# Ranking minibinder variants against a DUF6985 protein

The target is a DUF6985 domain-containing protein from Betaproteobacteria.

Target sequence: MFGLFKTPSFRDPALGELRRQGGMWRAEIALGDIRAPLALPGSRAAPDPQALAIARSIPTDYPDWRAGIAASLFEHYAPYAEAVATGAPEAHAENPPRISQPDQVWQHAAVEFVAVITLDGEPGVEIGYRVAWDEEHTLGARLRNGRLLELNGSVLPP

Starting binder sequence: SKAERRLSRLLYIYKDGQENLKDAKKRYVESGGTKRTKEHVKKEIKFLEKILKKINETLKEMQ

Computed backbone of the complex, before any changes:
């Protein structure tokens, strides 16, 4: 039996090649100076057209979102600061993160994924962040129509 | 006091964890109850149990 077994693929002019894996269409997407995994919904034949349209705008829109996301991450950080500080210096080799204002969060947070998901019946963007002050969770910034709807404290990577 | 500030922060973390569990349950239902989403719910329950234990320990220190 001869045959090449290939992951289904789809080429988008802006997003490049997407491949189907784990029930999602996956690629890499640019967020300023970094690249992150992208996951889009769709049929086995193609990504959803609406999800593609949303995703194409993310690289251009993300710079405008960073300030609001940073503020939300900083608000999430504040209640965790004492727990990290009391356990980190003596129990671990590293100092706990010291964050005094929102823009400093980026020294202690990294994008884990970008996804188009359904938020209350409508498509939206979820950006997952790994953060130094909560190793047990991935934080999810949820956006729709250019607005940050919420920062969820525990999301599941797609 | 130090213990009072710690308790206040733990209560905030516990409240945030309750919202996380609520969202995780919603995603479990919406996914049709996949193994991945079920394990996510269990992880959040375990987290809340851990925080509640710390709250109780802190309350005992305040006695």
């Amino acid at each position: 039996m001869f045959g090449l077994f290939k992951t289904p693929s789809f080429r988008d002019p802006a997003l490049g090649e997407l491949r189907r894996q784990g029930g999602m269409w996956r690629a890499e997407i640019a967020l300023g100076d970094i690249r992150a995994p992208l996951a889009l919904p769709g049929s086995r034949a193609a990504p959803d057209p609406q999800a593609l349209a949303i995703a194409r705008s993310i690289p251009t829109d993300y710079p405008d979102w960073r300030a609001g996301i940073a503020a939300s991450l900083f608000e999430h950080y504040a209640p965790y600061a004492e727990a990290v500080a009391t356990g980190a210096p003596e129990a671990h080799a590293e100092n706990p993160p010291r964050i005094s204002q929102p823009d400093q969060v980026w020294q202690h947070a990294a994008v884990e994924f970008v996804a188009v998901i359904t938020l209350d019946g409508e498509p939206g963007v979820e950006i997952g962040y790994r953060v130094a002050w909560d190793e047990e969770h991935t934080l999810g910034a949820r956006l729709r129509n250019g607005r940050l709807l919420e920062l969820n404290g525990s999301v599941l990577p797609p | 006091s130090k213990a009072e500030r710690r308790l206040s922060r733990l209560l905030y973390i516990y409240k945030d964890g309750q919202e996380n569990l609520k969202d995780a349950k919603k995603r479990y239902v919406e996914s049709g109850g996949t193994k991945r989403t079920k394990e996510h719910v269990k992880k959040e329950i375990k987290f809340l149990e851990k925080i509640l234990k710390k709250i109780n320990e802190t309350l005992k220190e305040m006695q």

All structures and all effects of sequence changes described here are computed rather than measured.

## 1. E19K/K54Q

Is E19K/K54Q predicted to favour or disfavour binding? To favour it, so this mutant replaces the start as the running best. Neither original residue holds a steady contact, whereas Lys19 on the binder's first helix grazes target Glu150 and Asn152, and Gln54 on its second grazes target Ala83. A positive charge near Glu150 plausibly helps, but neither replacement is tested alone.

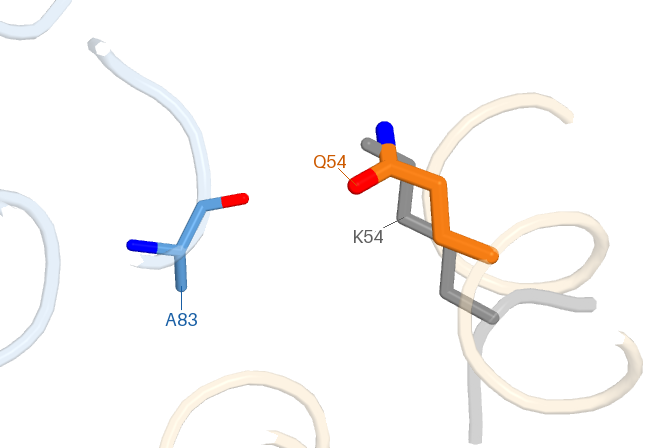
K54Q beside target Ala83, with the old side chain gray, the new one orange and the target blue. Here and below, any dashes link polar atoms that lie close in one sampled model; the text goes by what most predictions agree on, which may be fewer bonds.

## 2. R36W

Would we expect R36W to bind less well than the running best? Yes, weaker binding is expected. Binder Arg36, on the second helix, rests against target Leu156 and hydrogen-bonds to the backbone of Pro157. Tryptophan only brushes Leu156, suggesting that its rigid ring fits this loop poorly.

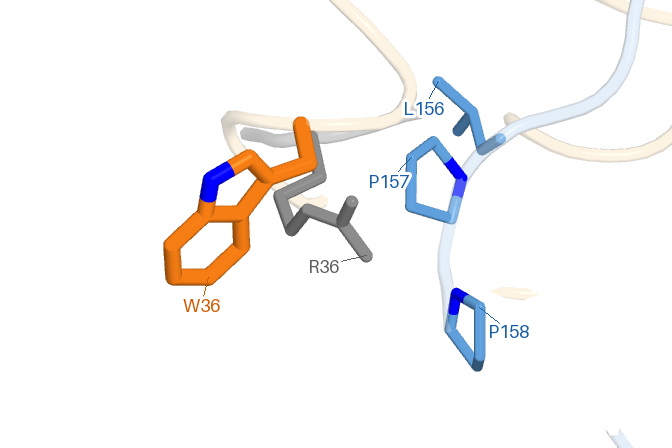
R36W with target Leu156, Pro157 and Pro158.

## 3. R36A/K50R

What is the predicted consequence of R36A/K50R? Reduced binding. Binder Ala36 loses the bond to target Pro157 and scarcely reaches Leu156, while Arg50, further along the helix, keeps lysine's salt bridge to target Glu136. The visible loss is at position 36, but either replacement could be responsible.

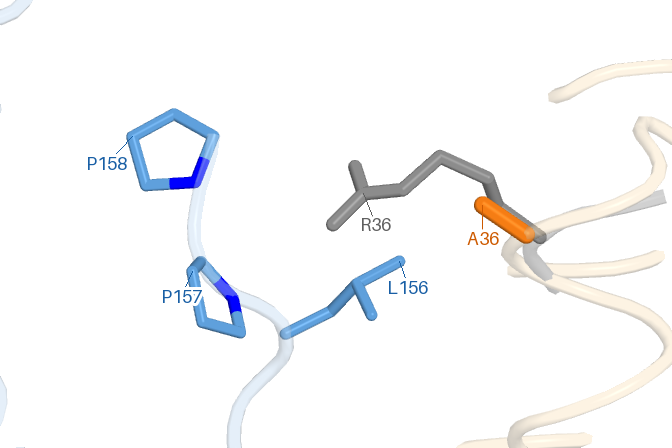
R36A beside target Leu156, Pro157 and Pro158.

## 4. N20S/R36F

Is modelled binding preserved with N20S/R36F? No, it is greatly reduced. On the binder's first helix, Asn20 lies against target Gly153 and Ser154; serine hydrogen-bonds to both backbones and to Asn152. However, binder Phe36 loses the bond to target Pro157, the pose shifts, and binder Lys50 parts from target Glu136. Extra local hydrogen bonds need not improve the whole interface.

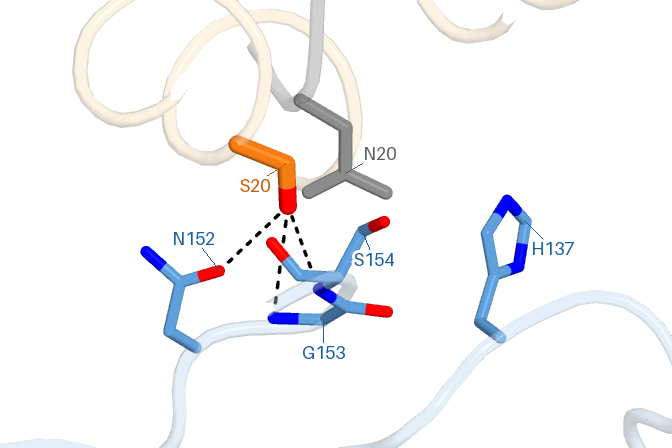
N20S among target His137, Asn152, Gly153 and Ser154.

## 5. I13V/R27P

Weaker or stronger: what is predicted for I13V/R27P? Much weaker. Binder Ile13 touches target Pro79, Tyr80 and Val84, of which valine keeps only Tyr80. Binder Pro27 gives up arginine's contact with target Leu156, and the binder moves. Proline may distort the first helix, though its share of the damage is unknown.

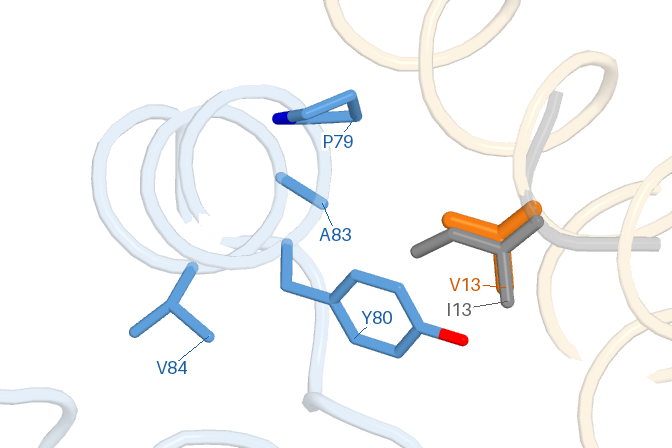
I13V with target Pro79, Tyr80, Ala83 and Val84.

## 6. I13L

If we make I13L, does predicted binding suffer? Yes, it does. Leucine still meets target Pro79 and Tyr80 but misses Val84. It is the same size as isoleucine with different branching, and losing a contact with nothing in return may explain the decline.

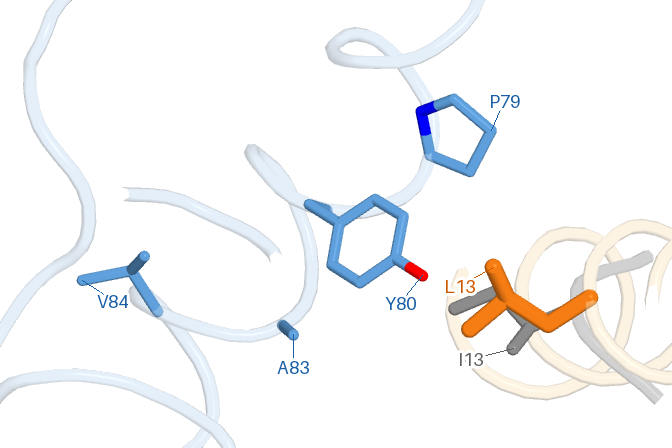
I13L with target Pro79, Tyr80, Ala83 and Val84.

## 7. I13W

Does I13W favour or disfavour computed binding? Neither, so the binder keeps Ile13. Tryptophan also misses target Val84, but retains Pro79 and Tyr80 and reaches Glu90, while binder Arg9 picks up target Ala83. These additions may offset the loss.

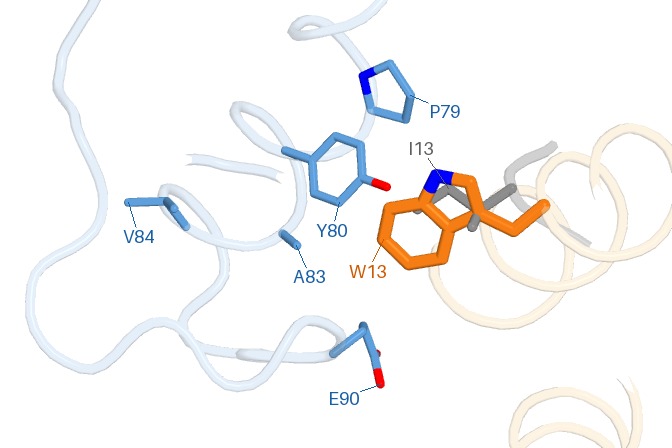
I13W among target Pro79, Tyr80, Val84 and Glu90.

## 8. E44W

Should we anticipate weaker binding from E44W? Yes, far weaker binding is predicted. Glu44, on the binder's second helix, hydrogen-bonds to target His137 and Ser154. With tryptophan, the binder cannot be placed reliably, so its new contacts are unknown. The double ring may be too bulky for this polar site.

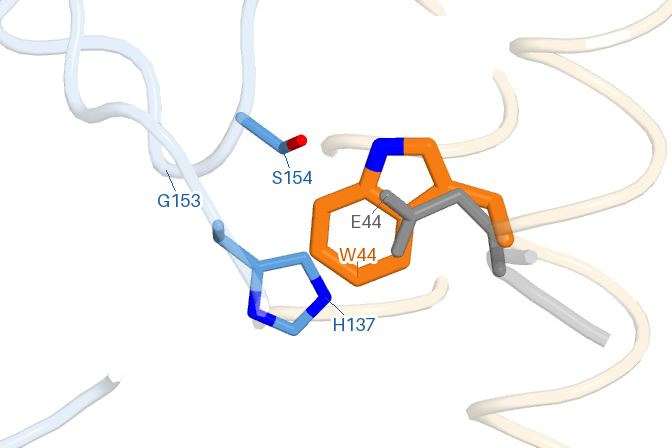
E44W with target His137, Gly153 and Ser154.

## 9. H40M/F47M

How would we sum up the modelled effect of H40M/F47M? Binding is reduced. On the binder's second helix, His40 hydrogen-bonds to target Ser154 and leans on Val155 and Leu156; methionine merely skims Ser154. Binder Met47 keeps phenylalanine's contacts with target Glu136 and His137 and adds His92, but binder Lys50 loses its salt bridge. Position 40 is a plausible, unproven cause.

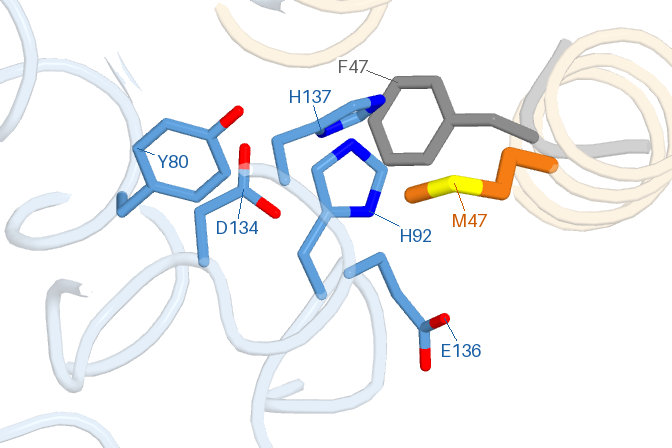
F47M near target His92, Glu136 and His137.

## 10. R6V/R9L

Does predicted binding survive R6V/R9L? Yes, essentially unchanged, and the running best stands. Early in the binder's first helix, position 6 trades a faint contact with target Ala83 for one with Pro89. Binder Leu9 meets target Pro79 in place of arginine's salt bridge to Glu82. That bridge seems dispensable, although a new one between binder Asp23 and target Arg142 may compensate.

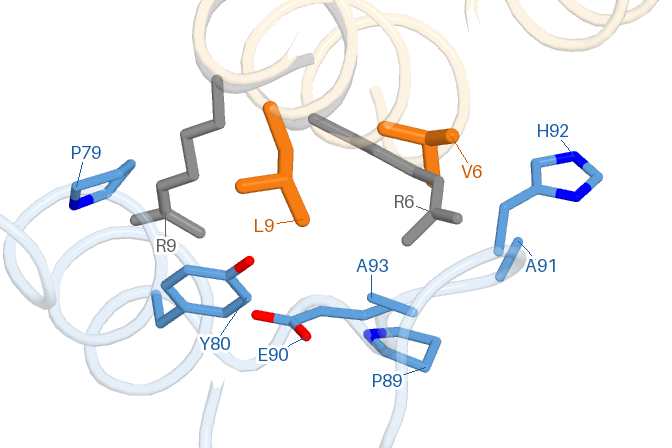
R6V/R9L with target Pro79, Tyr80 and Pro89 through Ala93.

## 11. H40Q

Is the binder with H40Q predicted to be weaker or stronger? Weaker, by a wide margin. Glutamine keeps histidine's hydrogen bond to target Ser154 and its contact with Leu156, losing Val155. So small a difference does not readily explain the drop; perhaps the ring's shape matters.

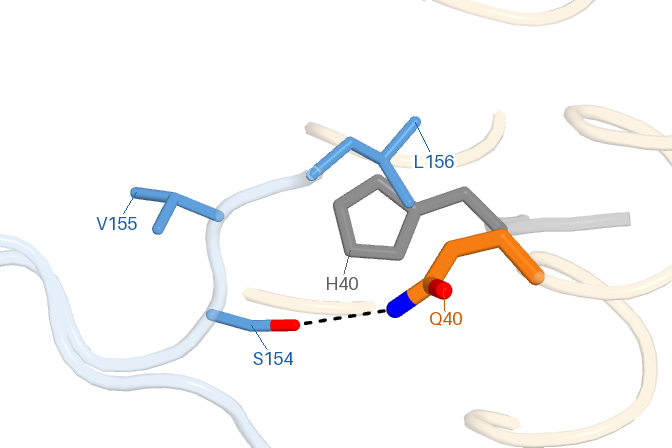
H40Q beside target Ser154, Val155 and Leu156.

## 12. R9A

Would computed binding suffer with R9A? No, it improves greatly, and this mutant becomes the running best. Alanine gives up the salt bridge to target Glu82 and nestles against Pro79, Glu82 and Ala83. Binder Lys2 and Arg5 now reach target Thr86, and binder Arg6 hydrogen-bonds to that residue's backbone. A small, helix-friendly side chain probably lets the binder settle closer to the target's helix.

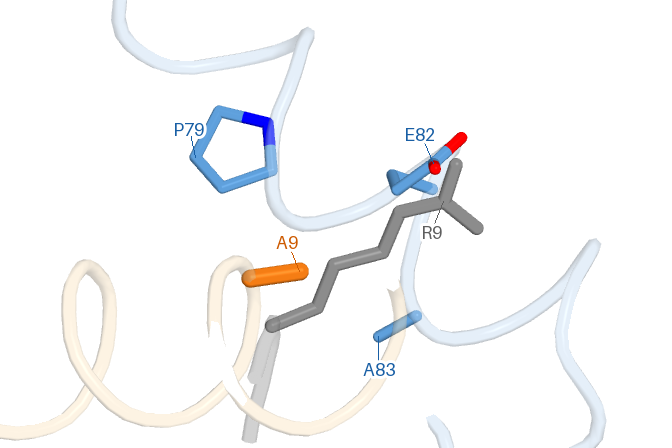
R9A against target Pro79, Glu82 and Ala83.

## 13. D23H

Does D23H help or hinder modelled binding? It does neither and is not kept. Asp23, on the binder's first helix, hardly reaches target Asn152, while histidine hydrogen-bonds to it. Elsewhere binder Ile51 loses touch with target His92, possibly cancelling any benefit.

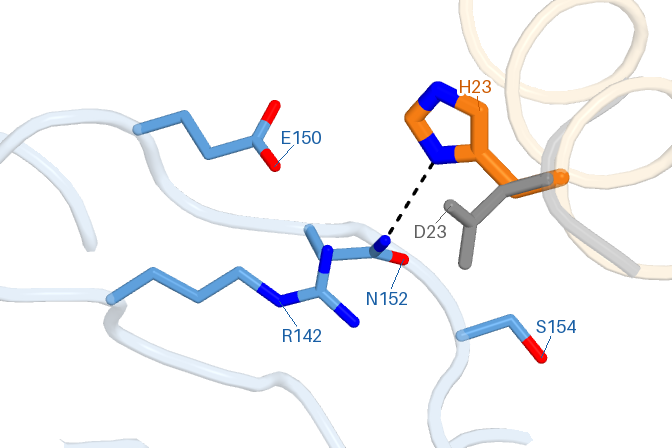
D23H among target Arg142, Glu150, Asn152 and Ser154.

## 14. A9V/E44Y

Would we expect A9V/E44Y to bind less well than the running best? No, comparable binding is expected, and neither replacement is carried forward. Valine touches the same target residues as alanine. Tyrosine lies against target His137 and Ser154 without glutamate's hydrogen bonds. Those bonds appear replaceable here, perhaps helped by a new one from binder His40 to the target's Ser154 backbone.

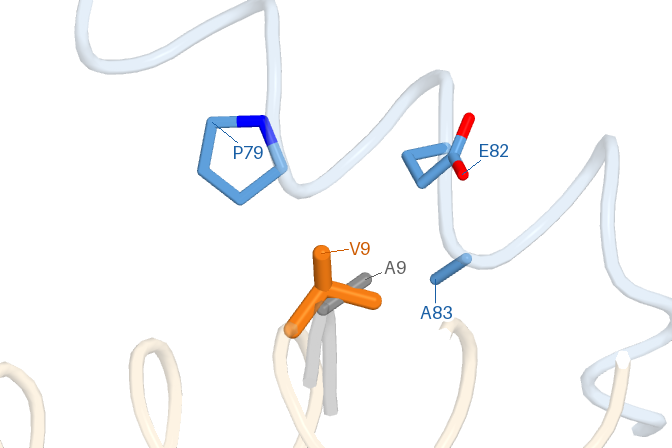
A9V against target Pro79, Glu82 and Ala83.

## 15. K2N/R6Y

What does K2N/R6Y do to predicted binding? It reduces it. At the binder's N-terminal end, Asn2 retains little of lysine's contact with target Thr86. Binder Tyr6 touches target Ala83, Thr86 and Ala88, but lacks arginine's bond to the Thr86 backbone and its contact with Gly87. Either replacement may loosen the hold on the end of the target's helix.

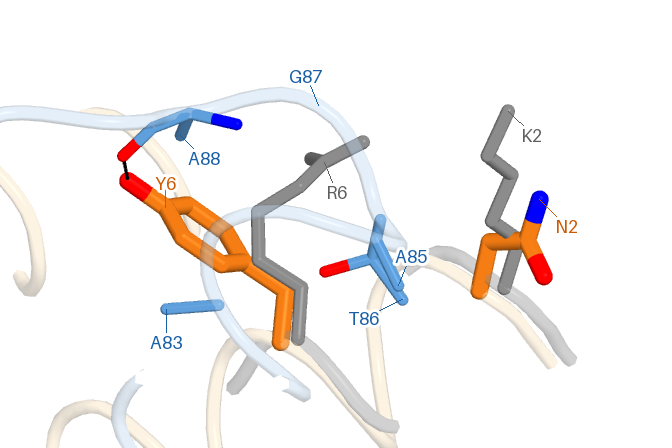
K2N/R6Y near target Ala83, Thr86, Gly87 and Ala88.

## 16. R36I

Is computed binding preserved with R36I? Yes, essentially, and the running best stays. Isoleucine keeps arginine's contact with target Leu156 but cannot hydrogen-bond to Pro157, suggesting that this design can spare that bond.

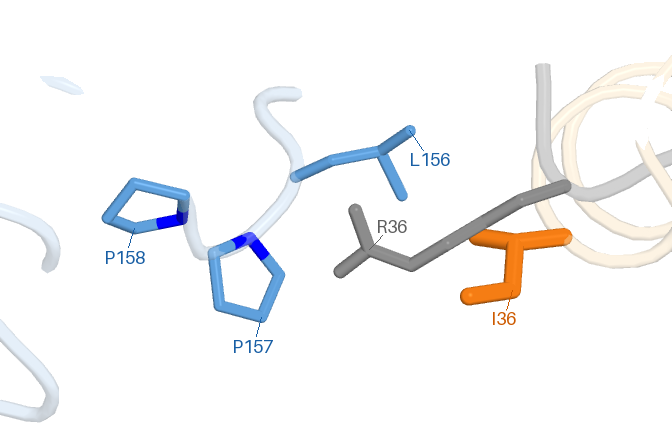
R36I with target Leu156, Pro157 and Pro158.

## 17. Y12K

Weaker or stronger: what should we predict for Y12K? Stronger, making this mutant the running best. On the binder's first helix, both tyrosine and lysine rest on target Pro79, and binder His40 even loses target Val155, so the contacts do not explain the gain. Lysine may suit the charge of nearby target Glu75, though no salt bridge appears.

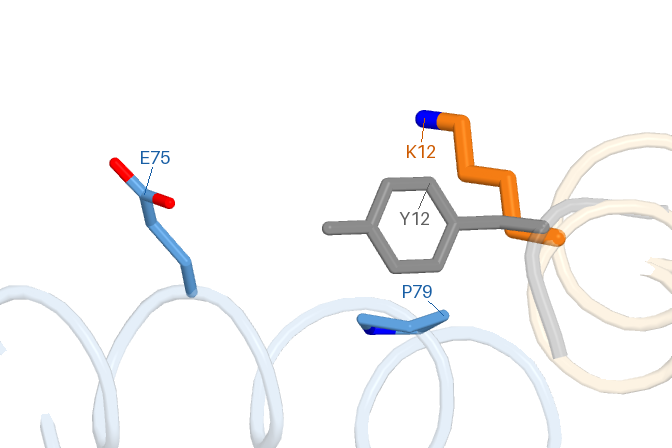
Y12K beside target Glu75 and Pro79.

## 18. R36A

If R36A is made alone, does predicted binding suffer? No, it holds steady, and the binder keeps Arg36. Alanine again loses the bond to target Pro157 and most contact with Leu156. The earlier decline with R36A/K50R may therefore reflect K50R, or a greater reliance on Arg36 before R9A and Y12K were present.

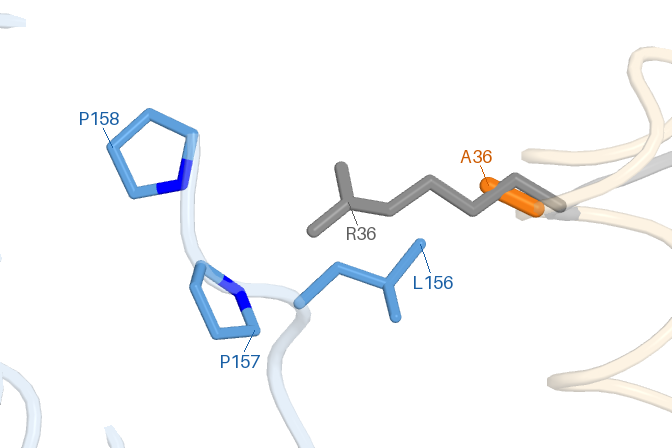
R36A with target Leu156, Pro157 and Pro158.

## What does this target want from a binder?

The best design overall carries R9A/Y12K/E19K/K54Q. Its interface is modelled confidently, and it is predicted to bind far better than the start.

Final binder sequence: SKAERRLSALLKIYKDGQKNLKDAKKRYVESGGTKRTKEHVKKEIKFLEKILKQINETLKEMQ

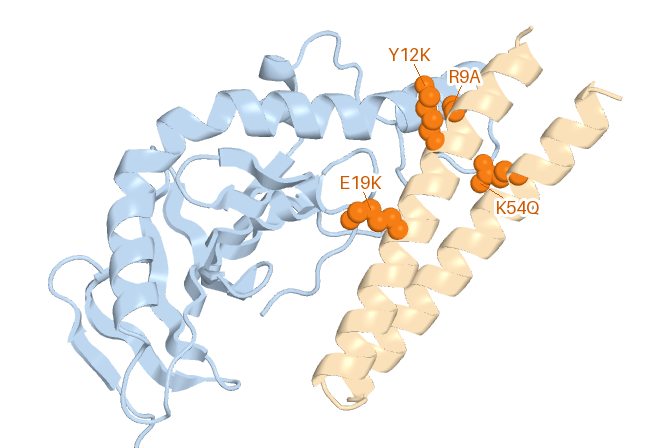
The final complex, with the target pale blue, the binder pale orange and side chains that differ from the start as orange spheres.

On the binder's first helix, the predictions favour a small residue at position 9, against target Pro79, Glu82 and Ala83. They favour keeping binder Lys2 and Arg6 near target Thr86, lysine at 12, and isoleucine or tryptophan at 13, against target Pro79 and Tyr80. Binder Lys19, which ends up salt-bridged to target Glu150, is favoured jointly with binder Gln54.

On the second helix, they favour histidine at 40 and glutamate at 44, both bonding to target Ser154, although tyrosine at 44 is tolerated alongside A9V. Binder Phe47 and Lys50 supply packing and positive charge at target Glu136, but neither is tested alone. Position 36 accepts alanine or isoleucine in the later designs.

The predictions argue against binder Arg9, Leu13, Trp36, Gln40 and Trp44, and less certainly against Pro27, Phe36 and Met40, which appear only in double mutants. Overall, they reward a close fit more consistently than an extra hydrogen bond or salt bridge.